# Designing a minibinder against YbeY

The target is the bacterial endoribonuclease YbeY.

Target sequence: MISLSINYKVKMPLIFGGFLKKISKVTSTKLKVKKEMDVSLVFVGEMRMKKLNAIYRGQDEVTDVLSFGEVNEIVICFKQAKRQATSSDTSIKQEVGFLFSHGLLHLLGYTHNTGSKYKKMIGLQEDILKKSLKS

Starting binder sequence: MSFRERYTSRERNAAKAFLRAEGGRVTEEALRRRVRIQRDAGYSRRERRRVVEALAALAESQGLPVPAEDVLRELR

All structures and outcomes here are computed, not measured, with each effect judged by comparing predicted interfaces.

## Contacts around the target's first strand

What happens when the binder takes Lys16Glu and Glu47Gln?

Prediction: The modelled interface deteriorates sharply against the parent, meaning the best design so far. The binder's Lys16 lies against the target's Asp38, and its Glu47 forms a salt bridge with the target's Lys9. The variant has no reliable pose, plausibly because one mutation brings like charges together while the other removes a charge pair.

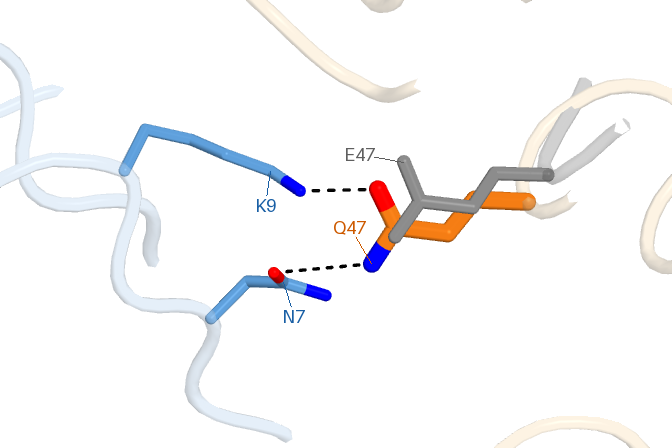
Glu47Gln near the target's Asn7 and Lys9, with the old side chain gray, the new one orange and target residues blue. Dashes in these pictures mark polar contacts in a single prediction; some don't hold up in repeat predictions, and the text doesn't count them.

How do Arg10Met and Lys16Leu fare?

Prediction: The variant underperforms in silico and cannot be placed with confidence. These helix 1 residues originally touch the target's Asn7 and Asp38, polar partners that may be poorly served by purely hydrophobic side chains.

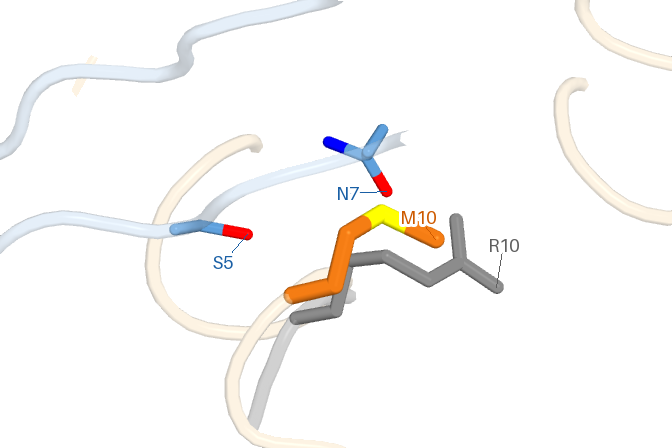
Arg10Met beside the target's Ser5 and Asn7.

What about Arg34Val with Tyr43Leu?

Prediction: The effect is strongly negative, leaving the pose uncertain. In the parent, Arg34 on helix 2 hydrogen-bonds to the backbone of the target's Glu70, and the loop residue Tyr43 hydrogen-bonds to the target's Asn7 and Glu73. Neither new side chain can make such bonds.

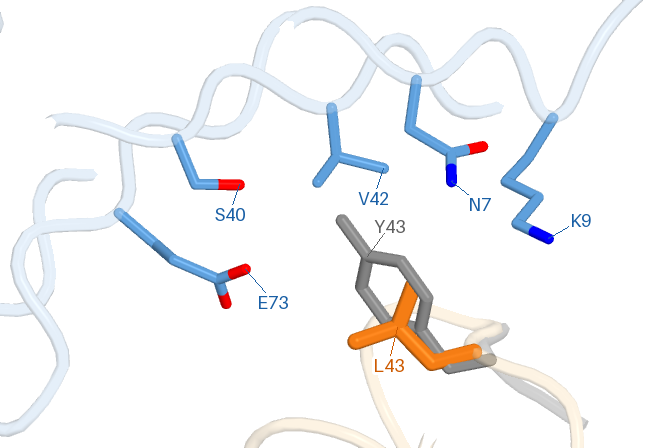
Tyr43Leu among the target's Asn7, Lys9, Val42 and Glu73.

And Tyr43Leu alone?

Prediction: It underperforms badly by itself, again without a dependable pose. Besides its hydrogen bonds, the tyrosine rests against the target's Lys9 and Val42. Leucine is still hydrophobic, so the loss probably reflects the missing hydroxyl, the ring's shape, or both.

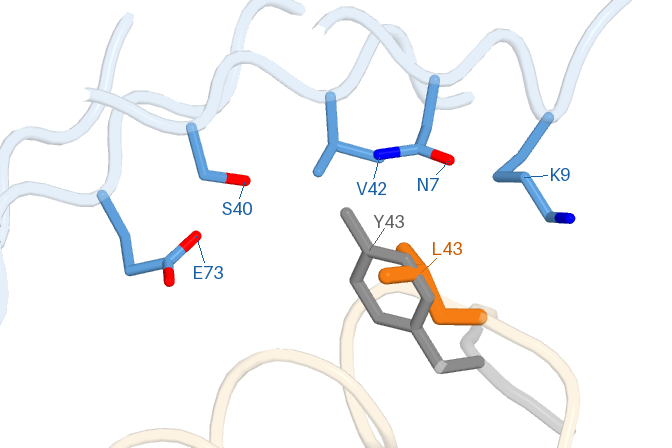
Tyr43Leu alone, facing the target's Asn7, Ser40 and Glu73.

What if Ile37Glu accompanies Tyr43Leu?

Prediction: The modelled interface deteriorates severely, and no clear placement emerges. The binder's Ile37 sits against the target's Tyr56 and Phe68, an unpromising spot for a charge. Tyr43Leu is already damaging, however, so the glutamate's share is unknown.

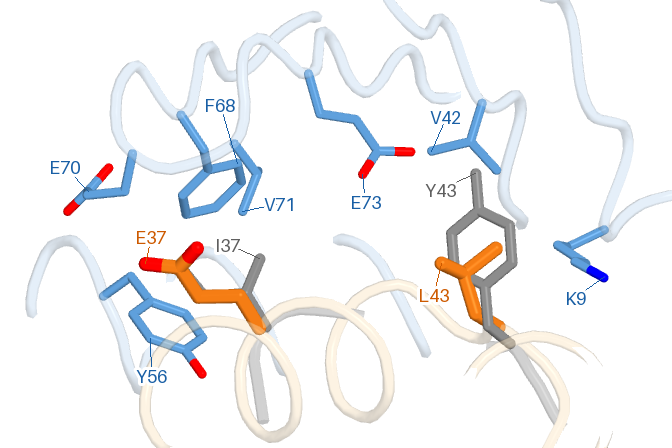
Tyr43Leu and Ile37Glu overlaid on the parent's pose, near the target's Val42, Tyr56, Phe68 and Glu73.

## Helix 2 and its neighbours

How does the binder respond to Arg33Asn and Arg34Phe?

Prediction: The effect is heavily negative. Both arginines engage the target's Glu70, Arg33 through a salt bridge and Arg34 through a backbone hydrogen bond. Removing both positive charges beside this acidic loop may explain why the variant finds no convincing pose.

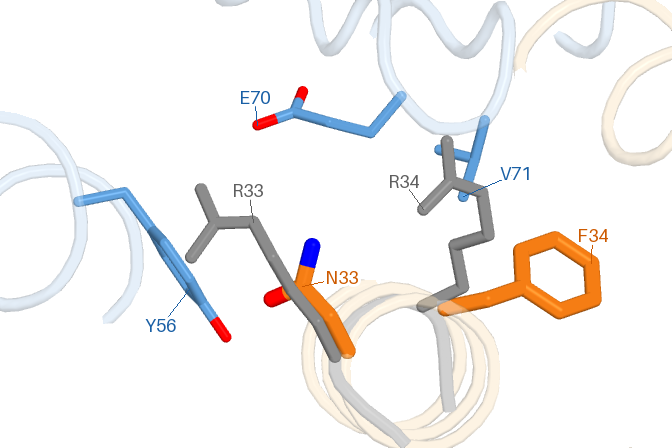
Arg34Phe and Arg33Asn laid onto the parent's pose, by the target's Tyr56, Glu70 and Val71.

What do Asp40Tyr and Ala41Lys do?

Prediction: The pair underperforms in silico, with its position unresolved. The parent's Asp40 pairs with the target's Lys51 and hydrogen-bonds to its Tyr56 and Arg48, the latter through the binder's backbone. The binder's Ala41 only grazes the target near Val42, Arg48 and Leu52. Either a bulky ring or a new charge could disturb this region.

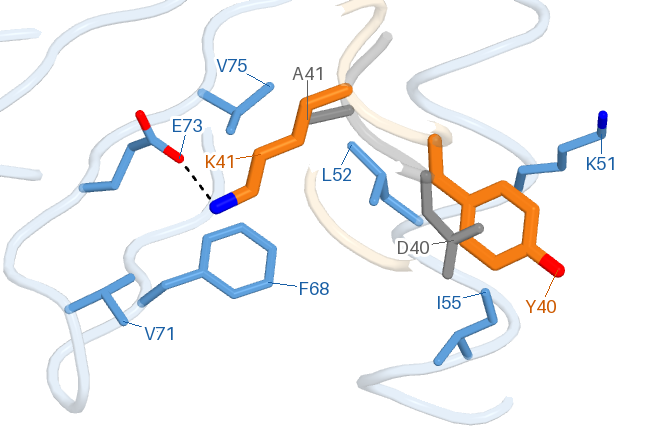
Ala41Lys and Asp40Tyr near the target's Lys51, Leu52, Phe68 and Glu73.

What does Asp40Glu do on its own?

Prediction: The modelled interface deteriorates and the pose becomes unreliable. Glutamate keeps the charge but adds a carbon, suggesting that aspartate's shorter reach suits the target's Lys51 and Tyr56.

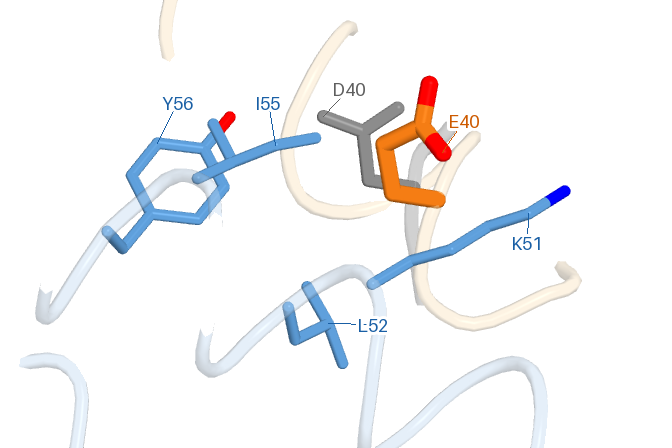
Asp40Glu beside the target's Lys51, Leu52, Ile55 and Tyr56.

What comes of Phe18Leu?

Prediction: Its effect is negative, and the binder has no well-defined placement. Phe18, on helix 1, leans on the target's Val71, which a smaller leucine may cover less fully.

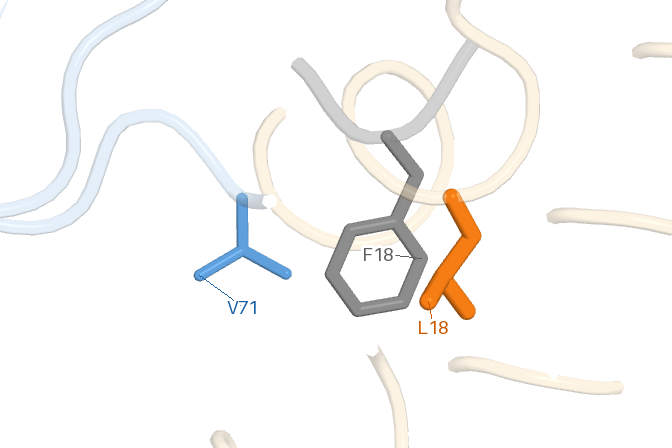
Phe18Leu next to the target's Val71.

How about Ala17Val with Arg33Tyr?

Prediction: This variant falls far behind the parent in silico and lacks a trustworthy pose. The binder's Ala17 lies against the target's Asp38, where a branched side chain may be crowded. Tyrosine, meanwhile, cannot reproduce Arg33's salt bridge to the target's Glu70.

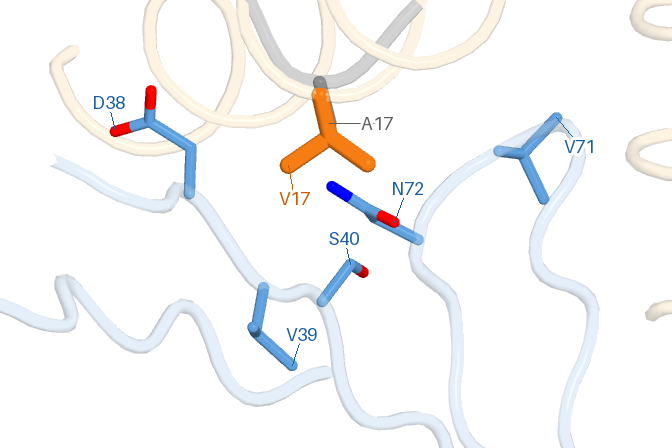
Ala17Val superimposed on the parent's pose, near the target's Asp38, Val71 and Asn72.

What does Ala41Leu change?

Prediction: The modelled interface improves, and this variant becomes the parent. Where alanine hardly reaches the target, leucine meets its Leu52, Phe68 and Glu73, apparently filling a partly hydrophobic hollow. The binder's Ile37 also gains contact with the target's Val71, although its Asp40 loses the salt bridge to Lys51.

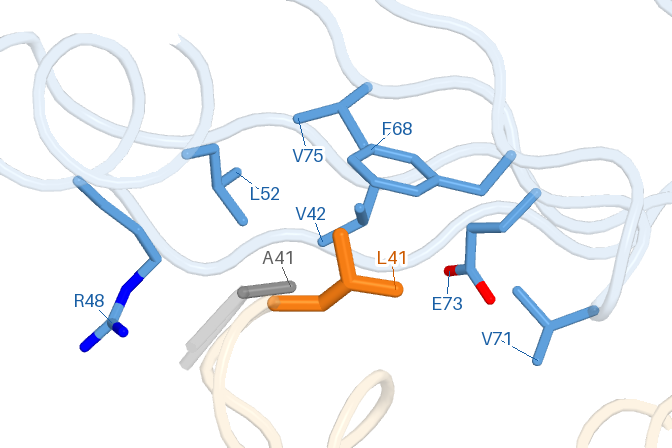
Ala41Leu among the target's Leu52, Phe68 and Glu73.

## Helix 1 and the target's Glu70 loop

How do Arg10Lys and Arg20Phe perform?

Prediction: They underperform, and the pose is left in doubt. The parent's Arg10 touches the target's Ser5 and Asn7, while its Arg20 forms salt bridges with the target's Glu36 and Asp38. Phenylalanine cannot keep those bridges, but the variant does not reveal which mutation is responsible.

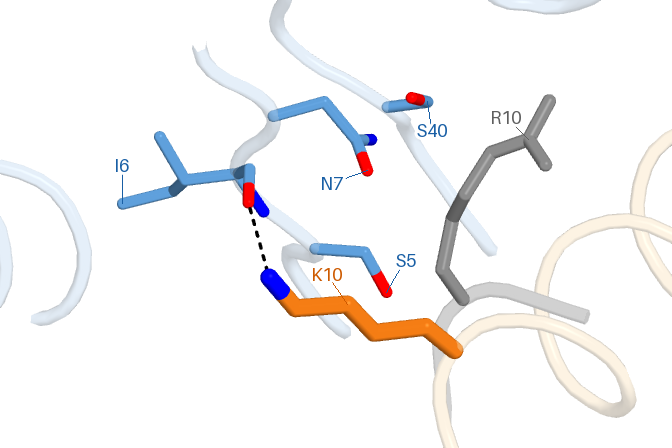
Arg10Lys near the target's Ser5, Asn7 and Ser40.

What follows from Arg34Lys and Ala59Ser?

Prediction: The effect is strongly positive, and both mutations are carried forward. Like the arginine, Lys34 touches the target's Val71 and hydrogen-bonds to the backbone of Glu70, but it adds a salt bridge to that glutamate. Elsewhere, the binder's Asn13 gains a hydrogen bond to the backbone of the target's Val39, and its Glu22 comes near the like-charged Glu70. Position 59, on helix 3, has no lasting target contact before or after. Lysine is the more obvious explanation, though neither mutation is tested alone.

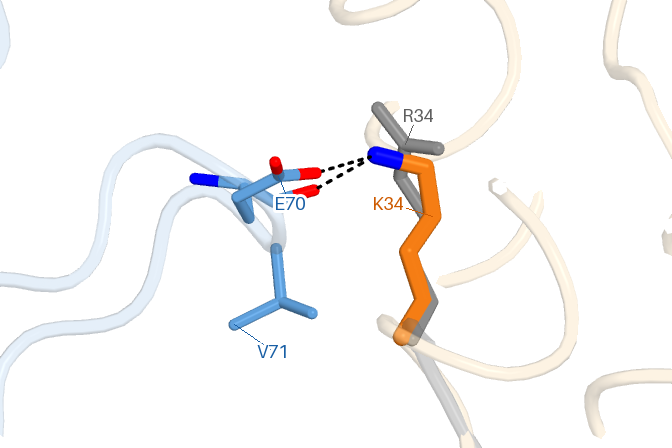
Arg34Lys beside the target's Glu70 and Val71.

What is the effect of Ala17Glu?

Prediction: The modelled interface deteriorates markedly. The glutamate adds hydrogen bonds to the target's Asn72 and the backbone of Asp38, but brings its charge close to that aspartate. Although the binder's Arg10 and Tyr43 pick up contacts, its Asn13 loses the bond to the target's Val39, and its Lys16 leaves Asp38. Repulsion and crowding probably outweigh the new bonds.

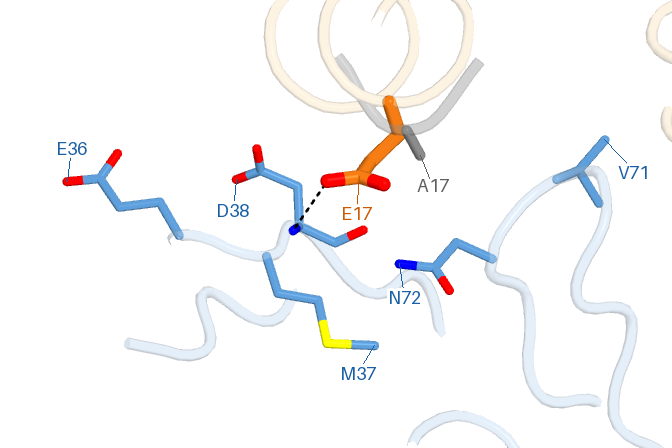
Ala17Glu near the target's Glu36, Asp38 and Asn72.

What happens with Arg33Tyr and Lys34Phe?

Prediction: The variant underperforms by a wide margin. The rings still touch the target, Tyr33 at Glu70 and Phe34 at Val71, but the salt bridges and backbone hydrogen bond to Glu70 disappear. The binder's Ile37 also loses the target's Phe68 and Glu70, and its Asn13 loses the Val39 bond. Nonpolar contact seems a poor substitute for charge pairing here.

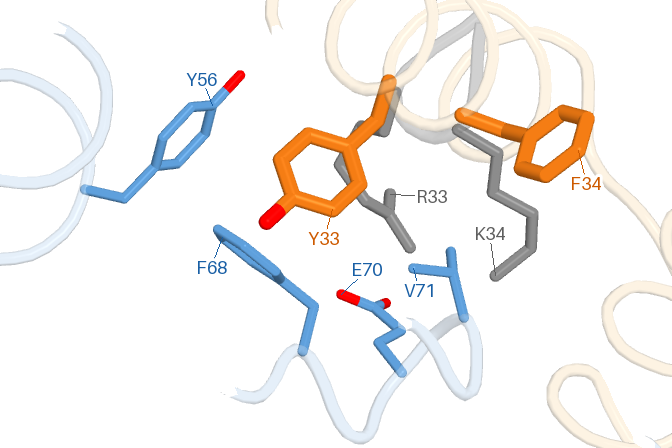
Lys34Phe and Arg33Tyr by the target's Phe68, Glu70 and Val71.

How does Phe18Leu fare alongside Ala21Arg?

Prediction: The net effect is negative. Leucine still touches the target's Val71, while Arg21 makes no consistent contact where alanine brushes the target's Gly69 and Glu70. The contacts explain little, but the result agrees with the earlier Phe18Leu variant.

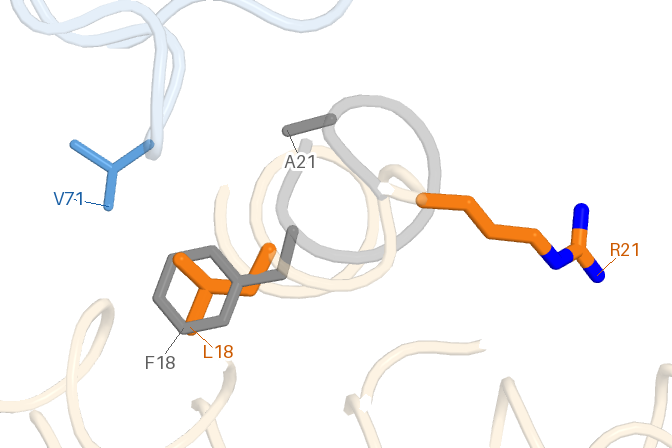
Ala21Arg and Phe18Leu near the target's Val71, with the parent laid onto the new pose.

What about Lys16Glu with Ile37Tyr?

Prediction: The modelled interface deteriorates steeply, and no credible pose remains. The parent's Ile37 nestles among the target's Tyr56, Phe68, Glu70 and Val71, where tyrosine may be too large. Lys16Glu again sets an acid beside the target's Asp38, so either mutation could be the cause.

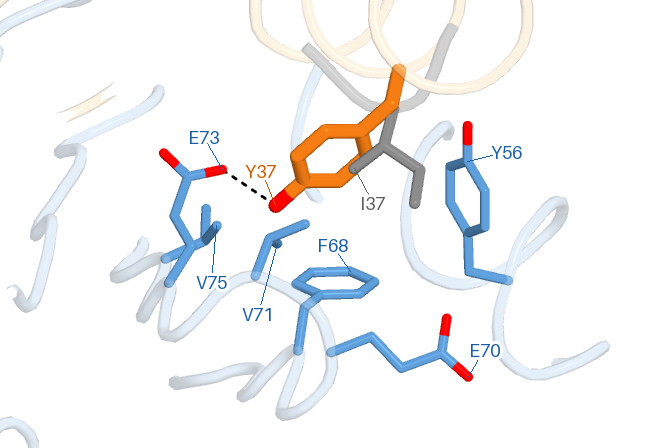
Ile37Tyr among the target's Tyr56, Phe68, Glu70 and Val71.

What do Arg10Tyr and Arg20Asp bring?

Prediction: The variant outperforms its parent in silico, and both mutations are kept. Tyr10 retains arginine's contact with the target's Asn7, adds one with Ser40 and hydrogen-bonds through its own backbone to Ser5. Asp20 has no stable target contact, giving up Arg20's hydrogen bond to the target's Glu36 backbone and its salt bridge to Asp38. The ring's fit against the strands may drive the gain, though the mutations are not separated.

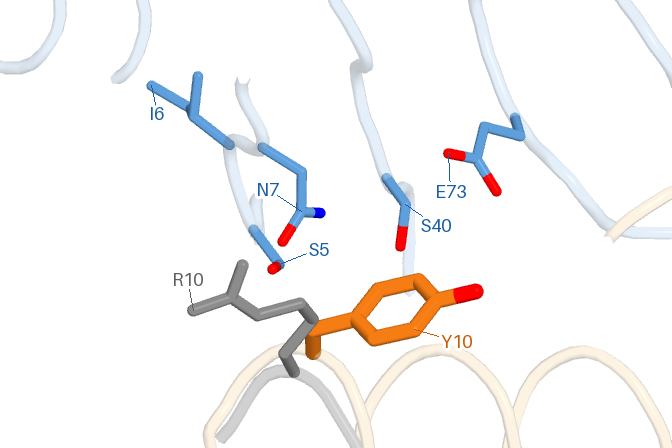
Arg10Tyr against the target's Ser5, Asn7 and Ser40.

## What YbeY wants from a binder

This last variant is the best overall. It carries Arg10Tyr, Arg20Asp, Arg34Lys, Ala41Leu and Ala59Ser, has a confidently predicted interface, and far outperforms the starting design in silico.

Final binder sequence: MSFRERYTSYERNAAKAFLDAEGGRVTEEALRRKVRIQRDLGYSRRERRRVVEALAALSESQGLPVPAEDVLRELR

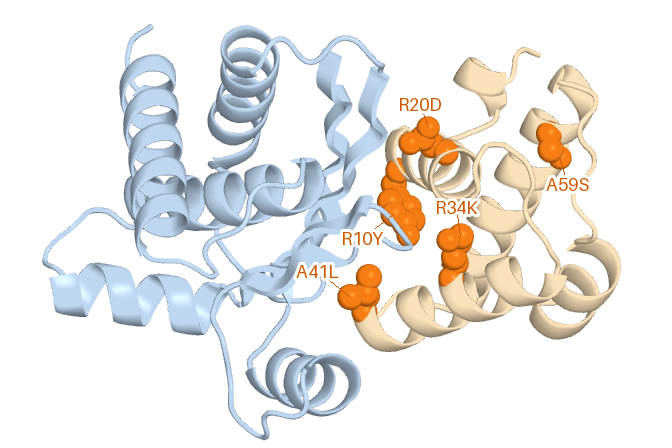
The final complex, with the target pale blue, the binder pale orange and side chains that differ from the start as orange spheres.

The predictions favor a hydrophobic centre, with the binder's Leu41 and Ile37 against the target's Leu52, Tyr56, Phe68 and Val71, and its Phe18 also covering Val71. Around this centre, single mutations support keeping the binder's Tyr43 for its ring and hydrogen bonds to the target's Asn7 and Glu73, a short Asp40 by the target's Tyr56, and a small Ala17 near the target's Asp38.

With less certainty, since the evidence comes from paired mutations, they favor positive charges at binder positions 33 and 34 facing the target's Glu70, with lysine at 34, and tyrosine at 10 along the target's strands. The best design also retains Lys16 by the target's Asp38, Glu47 paired with its Lys9, and Asn13 bonded to its Ser3 and Val39. Arg20's salt bridges appear dispensable, at least alongside Tyr10.

The predictions argue against acids at binder positions 16 and 17, aromatic rings in place of the charges at 33 and 34, a longer acid at 40, and leucine in place of Phe18 or Tyr43.